# Minibinder variants against Enterobacterales pyruvate kinase

Target, pyruvate kinase (possibly a single domain): MQPWRAFCLGAEKIPSINVSKHRLDVQFDNVEEAIAMSAMYAANHLKGVTAIITMTESGRTALMTSRISSGLPIFAMSRHERTLNLTALYRGVTPVHFDSANDGVAAASEAVNLLRDKGYLMSGDLVIVTQGDVMSTVGSTNTTRILTVE

Starting minibinder, 71 residues: SEVRKILKKLVQNFLYASFSLQEQKDVLEVAKEKYEGTSDGKELARIFDEAMRKDSKEEIINVLKEYERQQ

The site is a largely helical surface where target L63, L86, L89 and Y90 form a hydrophobic patch bordered by R60, R67, R82 and R91. The binder covers it with two helices and their connecting loop. All structures and binding outcomes are computed rather than measured. Each step mutates the reference, the best design so far, and mutations carry forward only when a variant replaces it.

## 1. D26K

Binder D26, in helix 2, forms salt bridges with target R5 and R67 and touches L63. The mutation is predicted to diminish binding sharply. No reliable pose emerges, plausibly because lysine turns charge attraction into repulsion.

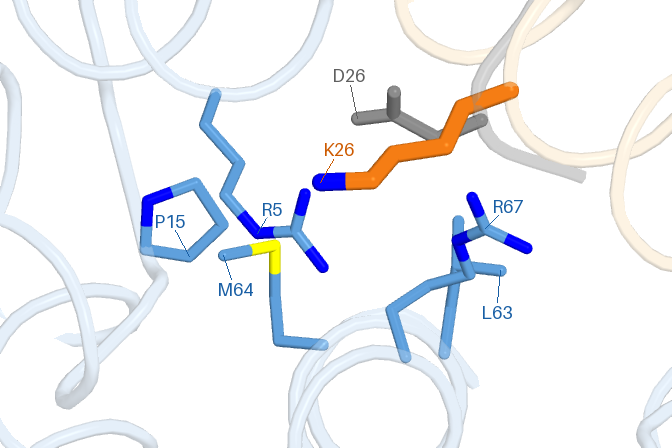
D26K near target R5, L63 and R67, with the old side chain gray, the new one orange and target residues blue. Dashes in these pictures mark polar contacts in a single prediction; only those that persist from model to model count as bonds in the text.

## 2. V27F/A31F

In helix 2, binder V27 rests against target L63 and Y90, while A31 grazes target L89. The pair ranks far worse. The binder cannot be placed confidently, and either ring may crowd the patch.

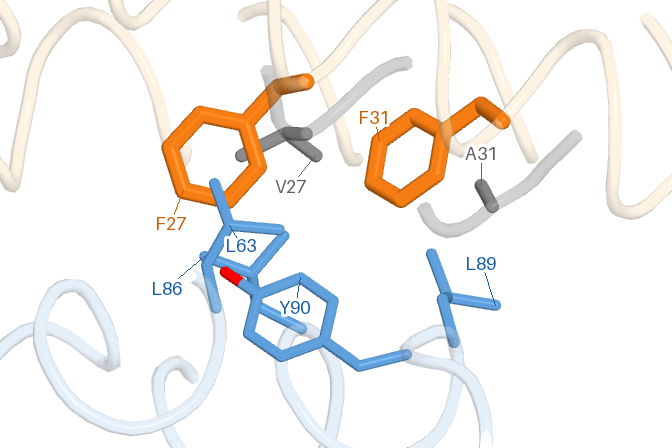
V27F/A31F with target L63, L86, L89 and Y90.

## 3. V30L

Binder V30 sits among target L63, S66, R67 and Y90. Leucine is expected to hurt. Its contacts are uncertain, but its different branching may fit this space poorly.

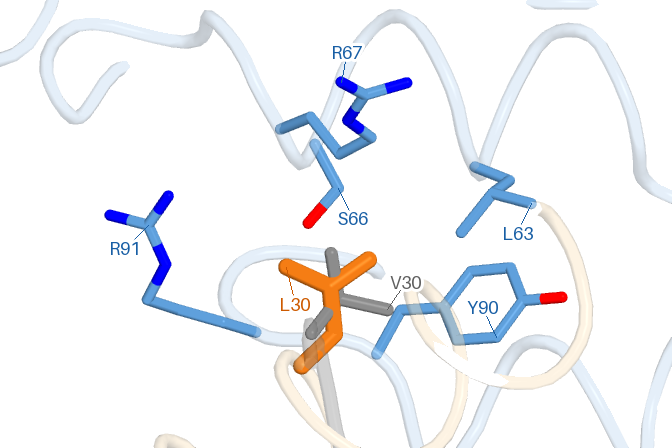
V30L amid target L63, S66, R67 and Y90.

## 4. Q12E

Binder Q12, in helix 1, has no persistent target contact. Predicted affinity is higher, and Q12E enters the reference. E12 also lacks a steady partner, so contacts do not explain the gain, though longer-range attraction to the arginine-rich site might.

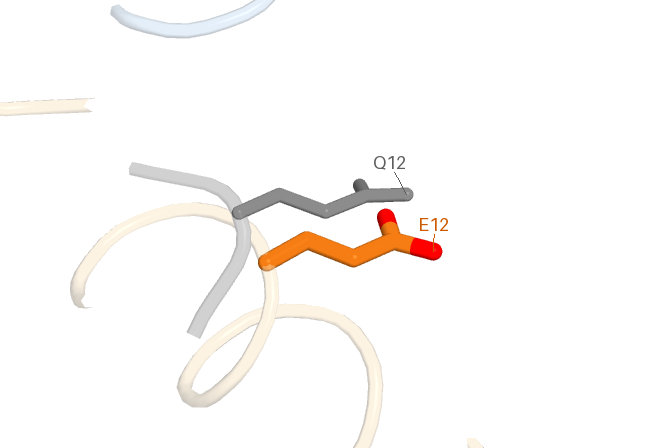
Q12E, with no target residue near enough to draw.

## 5. Y16R/D26I

Binder Y16 lies against target R82, while D26 pairs with target R67 and touches L63. The variant comes out far behind in the prediction. Binder R16 puts a positive charge beside target R82, and I26 retains packing without the salt bridge. Either electrostatic change could be responsible.

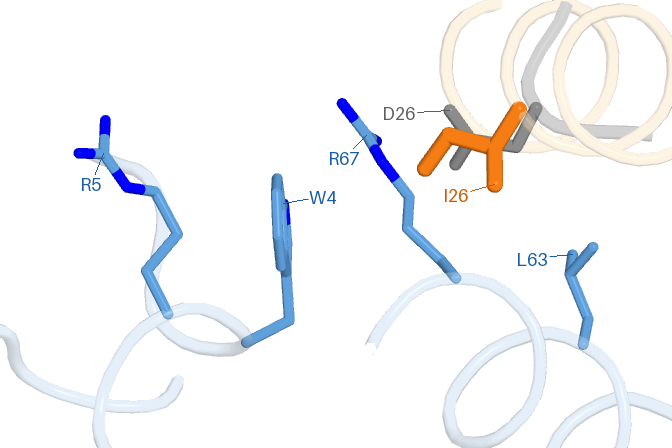
D26I beside target W4, R5, L63 and R67.

## 6. V27W/V30D

Binder V27 and V30 both contact target L63 and Y90, and V30 shares a backbone hydrogen bond with target R91. Predicted affinity is much lower. No dependable complex results, perhaps because tryptophan is too bulky or aspartate is costly to bury.

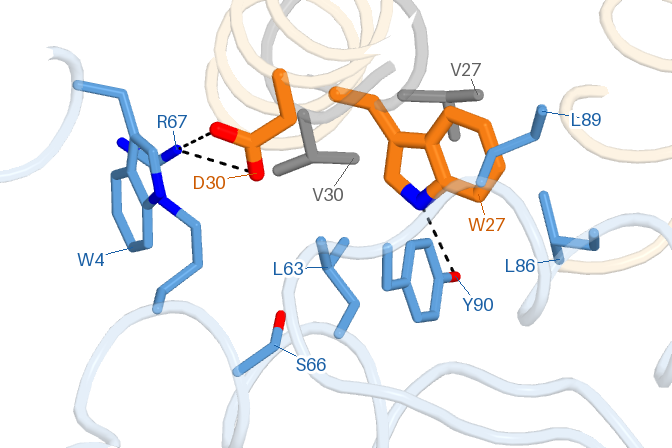
V27W/V30D facing target L63, R67, L86 and Y90.

## 7. V30M/Y35I

Binder V30 nestles between target L63 and Y90, and Y35, further along helix 2, covers target L89. This combination ranks far worse. M30 keeps valine's packing partners but loses the backbone bond to target R91. I35 makes no steady contact, and binder I6 and L10 also leave target L89, so uncovering that leucine may contribute.

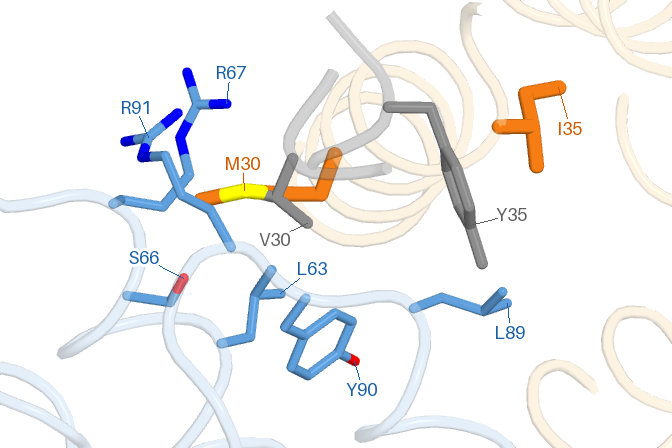
V30M/Y35I with target L63, L89, Y90 and R91.

## 8. K9T/V27I

Binder K9, in helix 1, touches target L89, and V27 meets target L63 and Y90. The pair is predicted to boost binding greatly, and both join Q12E in the reference.

T9 shifts to target N85 and L86, while I27 keeps valine's partners. Binder E12 now reaches target R82, N13 hydrogen-bonds to that arginine's backbone, and binder F19 meets target R60, although some helix 2 contacts lapse. Isoleucine may fill the patch better, and removing lysine may ease repulsion, but their shares are unresolved.

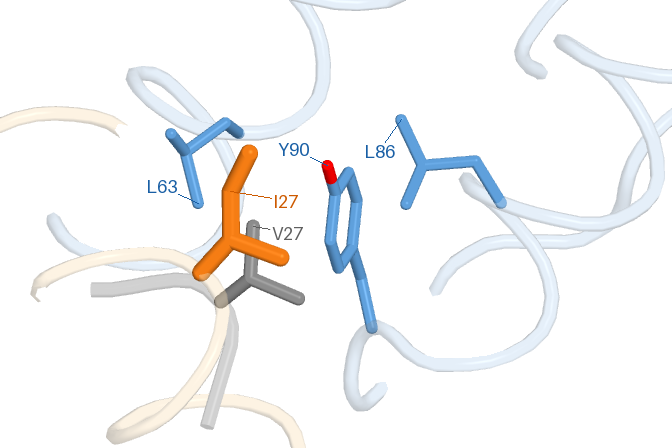
V27I against target L63, L86 and Y90.

## 9. R4K/A17Y

Binder R4, in helix 1, has no lasting target contact, and loop residue A17 only brushes target S58. The variant ranks about the same, so the reference stands. Y17 lies against target S58 and R82 and hydrogen-bonds to target T83 and the E57 backbone. The cost of shedding water may offset these additions.

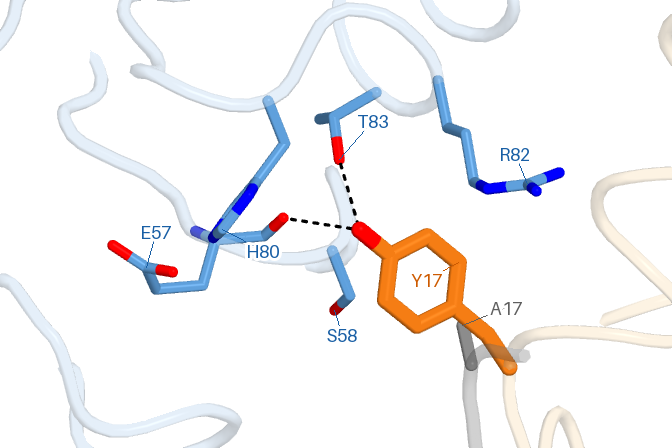
A17Y near target E57, S58, R82 and T83.

## 10. I27M/V30F

Binder I27 and V30 share target L63 and Y90, with V30 also touching target R67. The mutations are expected to hurt badly. The pose is unresolved, and disrupted central packing at either position is a possible cause.

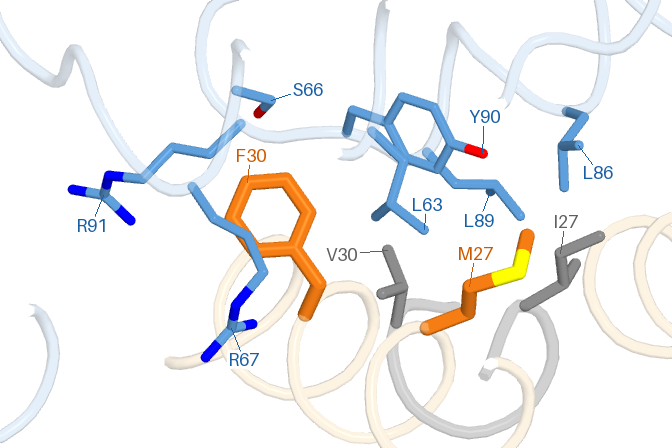
I27M/V30F among target L63, R67, L86 and Y90.

## 11. I27M

Binder I27, which contacts target L63 and Y90, now changes alone. Predicted affinity is again much lower. M27 reaches target L63 and L86 but loses Y90, suggesting that a compact, β-branched side chain fits better than a flexible one. This mutation could by itself account for step 10.

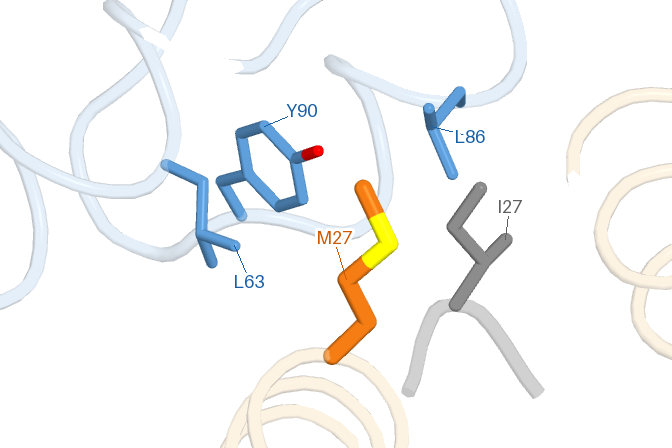
I27M beside target L63, L86 and Y90.

## 12. T9L/V30M

Binder T9 touches target N85 and L86, and V30 touches target L63, R67 and Y90. Predicted binding is essentially unchanged, and neither mutation is kept. L9 retains only target N85, while M30 adds target S66. Methionine appears tolerable here, so size alone does not explain V30L. Binder I6 and L10 again leave target L89, which points tentatively to Y35I as the liability in step 7.

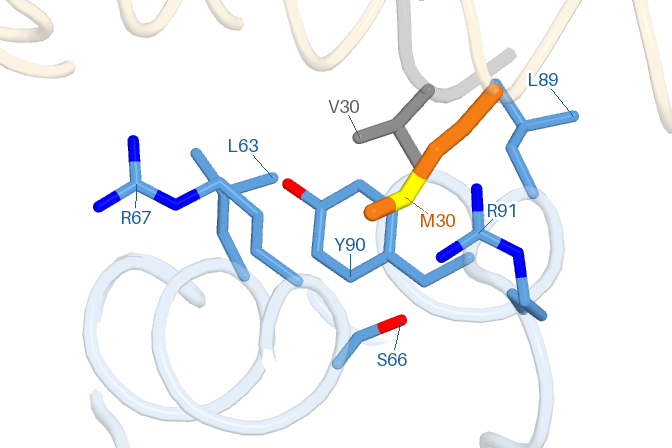
V30M surrounded by target L63, S66, R67 and Y90.

## 13. N13H/A31W

Binder N13 contacts target R82 and L86 and bonds to the R82 backbone, while A31 lies at the edge of target L89. The variant falls far behind in the prediction, with no trustworthy pose. As in step 2, a large ring at position 31 may clash, although it is never tested alone.

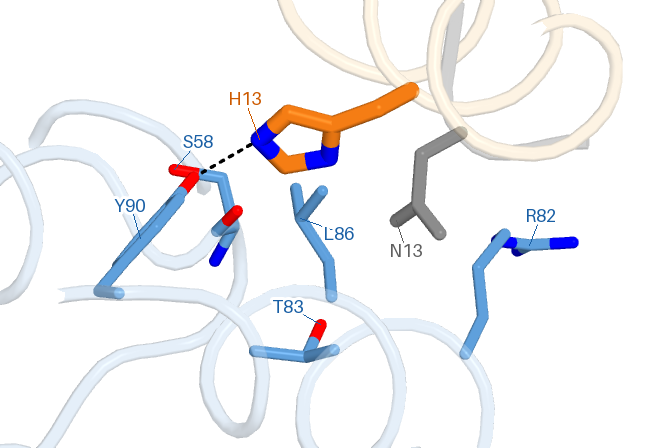
N13H near target R82, T83 and L86.

## 14. L10M/D26Y

Binder L10 leans on target L89, and D26 forms a salt bridge with target R67. The pair ranks worse. M10 preserves its contact, while Y26 touches target L63 and hydrogen-bonds to R67. A neutral hydrogen bond may be a poor substitute for the charge pair.

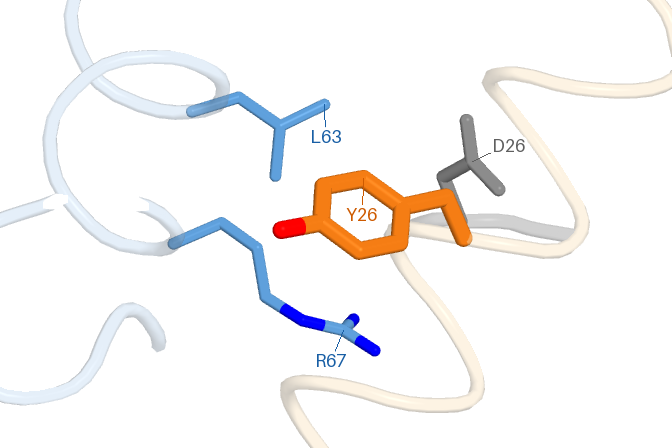
D26Y with target L63 and R67.

## 15. N13A

Binder N13 lies against target L86 and R82, bonding to the latter's backbone. Alanine comes out level in the prediction and is not retained. A13 touches only target L86, suggesting that the hydrogen bond adds little.

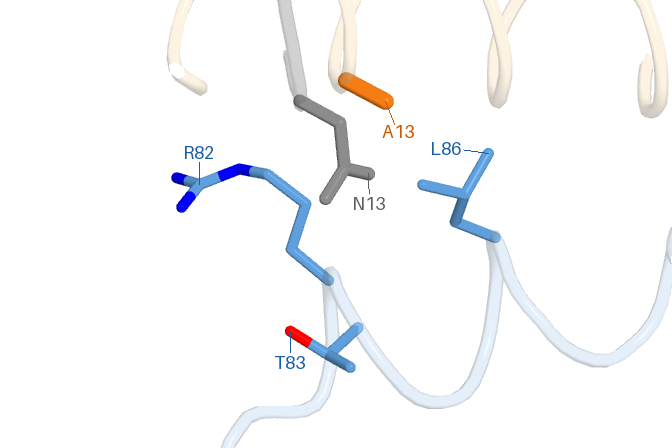
N13A facing target R82, T83 and L86.

## 16. F19L/E23D

Binder loop residue F19 contacts target S58, R60 and L86, and E23, in helix 2, pairs with target R60. The mutations are predicted to diminish binding. L19 has no steady partner, and D23 keeps the salt bridge without the accompanying packing. Both replacements may simply lack reach.

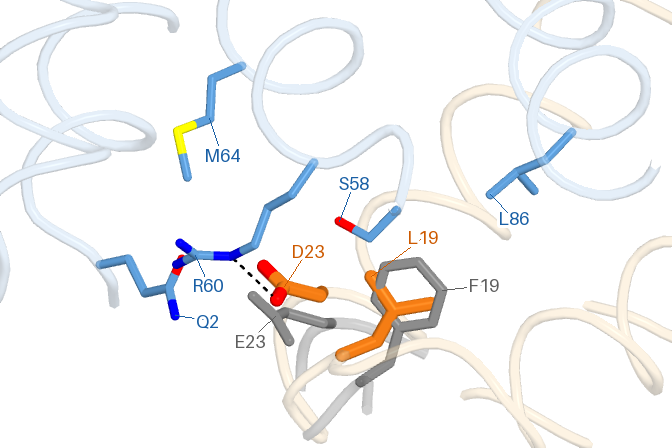
F19L/E23D near target S58, R60 and L86.

## 17. N13S/S18D

Binder N13 contacts target R82 and L86, whereas loop residue S18 has no stable contact in the reference. The variant comes out ahead in the prediction, and both mutations are kept. S13 touches target L86, and D18 makes a backbone hydrogen bond to target R60. Added negative charge near that arginine may help, but neither mutation is isolated.

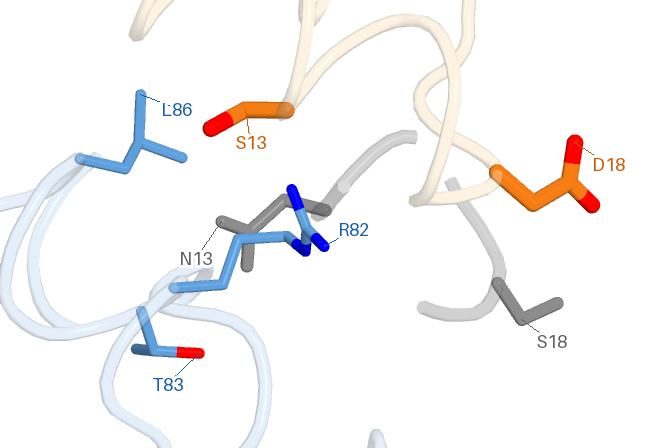
N13S/S18D with target R82, T83 and L86.

## Final design and target preferences

The best design carries K9T/Q12E/N13S/S18D/V27I. It ranks far better than the start, and its interface is predicted with confidence.

Final sequence: SEVRKILKTLVESFLYADFSLQEQKDILEVAKEKYEGTSDGKELARIFDEAMRKDSKEEIINVLKEYERQQ

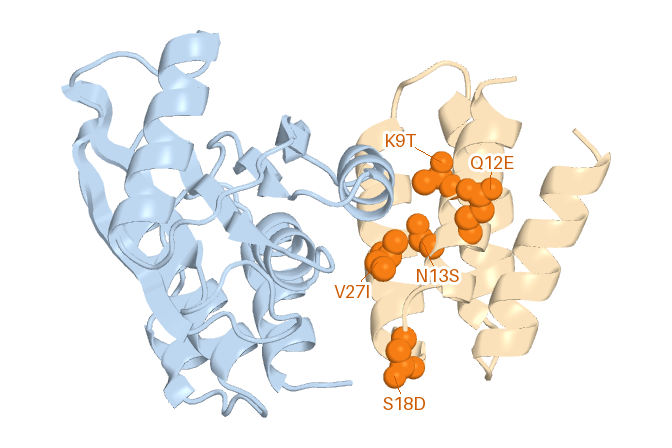
The final complex, with the target pale blue, the binder pale orange and mutated side chains as orange spheres.

The predictions favor a closely fitted hydrophobic center, with binder I27 and V30 against target L63 and Y90. Aromatic F19 and Y35 flank it at target L86 and L89. Binder I6, T9, L10 and K34 also cover target L89, and Y16 rests on target R82. A small side chain suffices at binder position 13.

Around this center, the predictions favor acidic residues. Binder E23, D26 and E33 pair with target R60, R67 and R91, respectively, and every retained step makes the binder's net charge more negative. They disfavor replacing D26, methionine at 27 and leucine at 30. On the less certain evidence of paired mutations, they also disfavor arginine at 16, aspartate at 30, loss of the rings at 19 or 35, and aromatic bulk at 27, 30 or 31.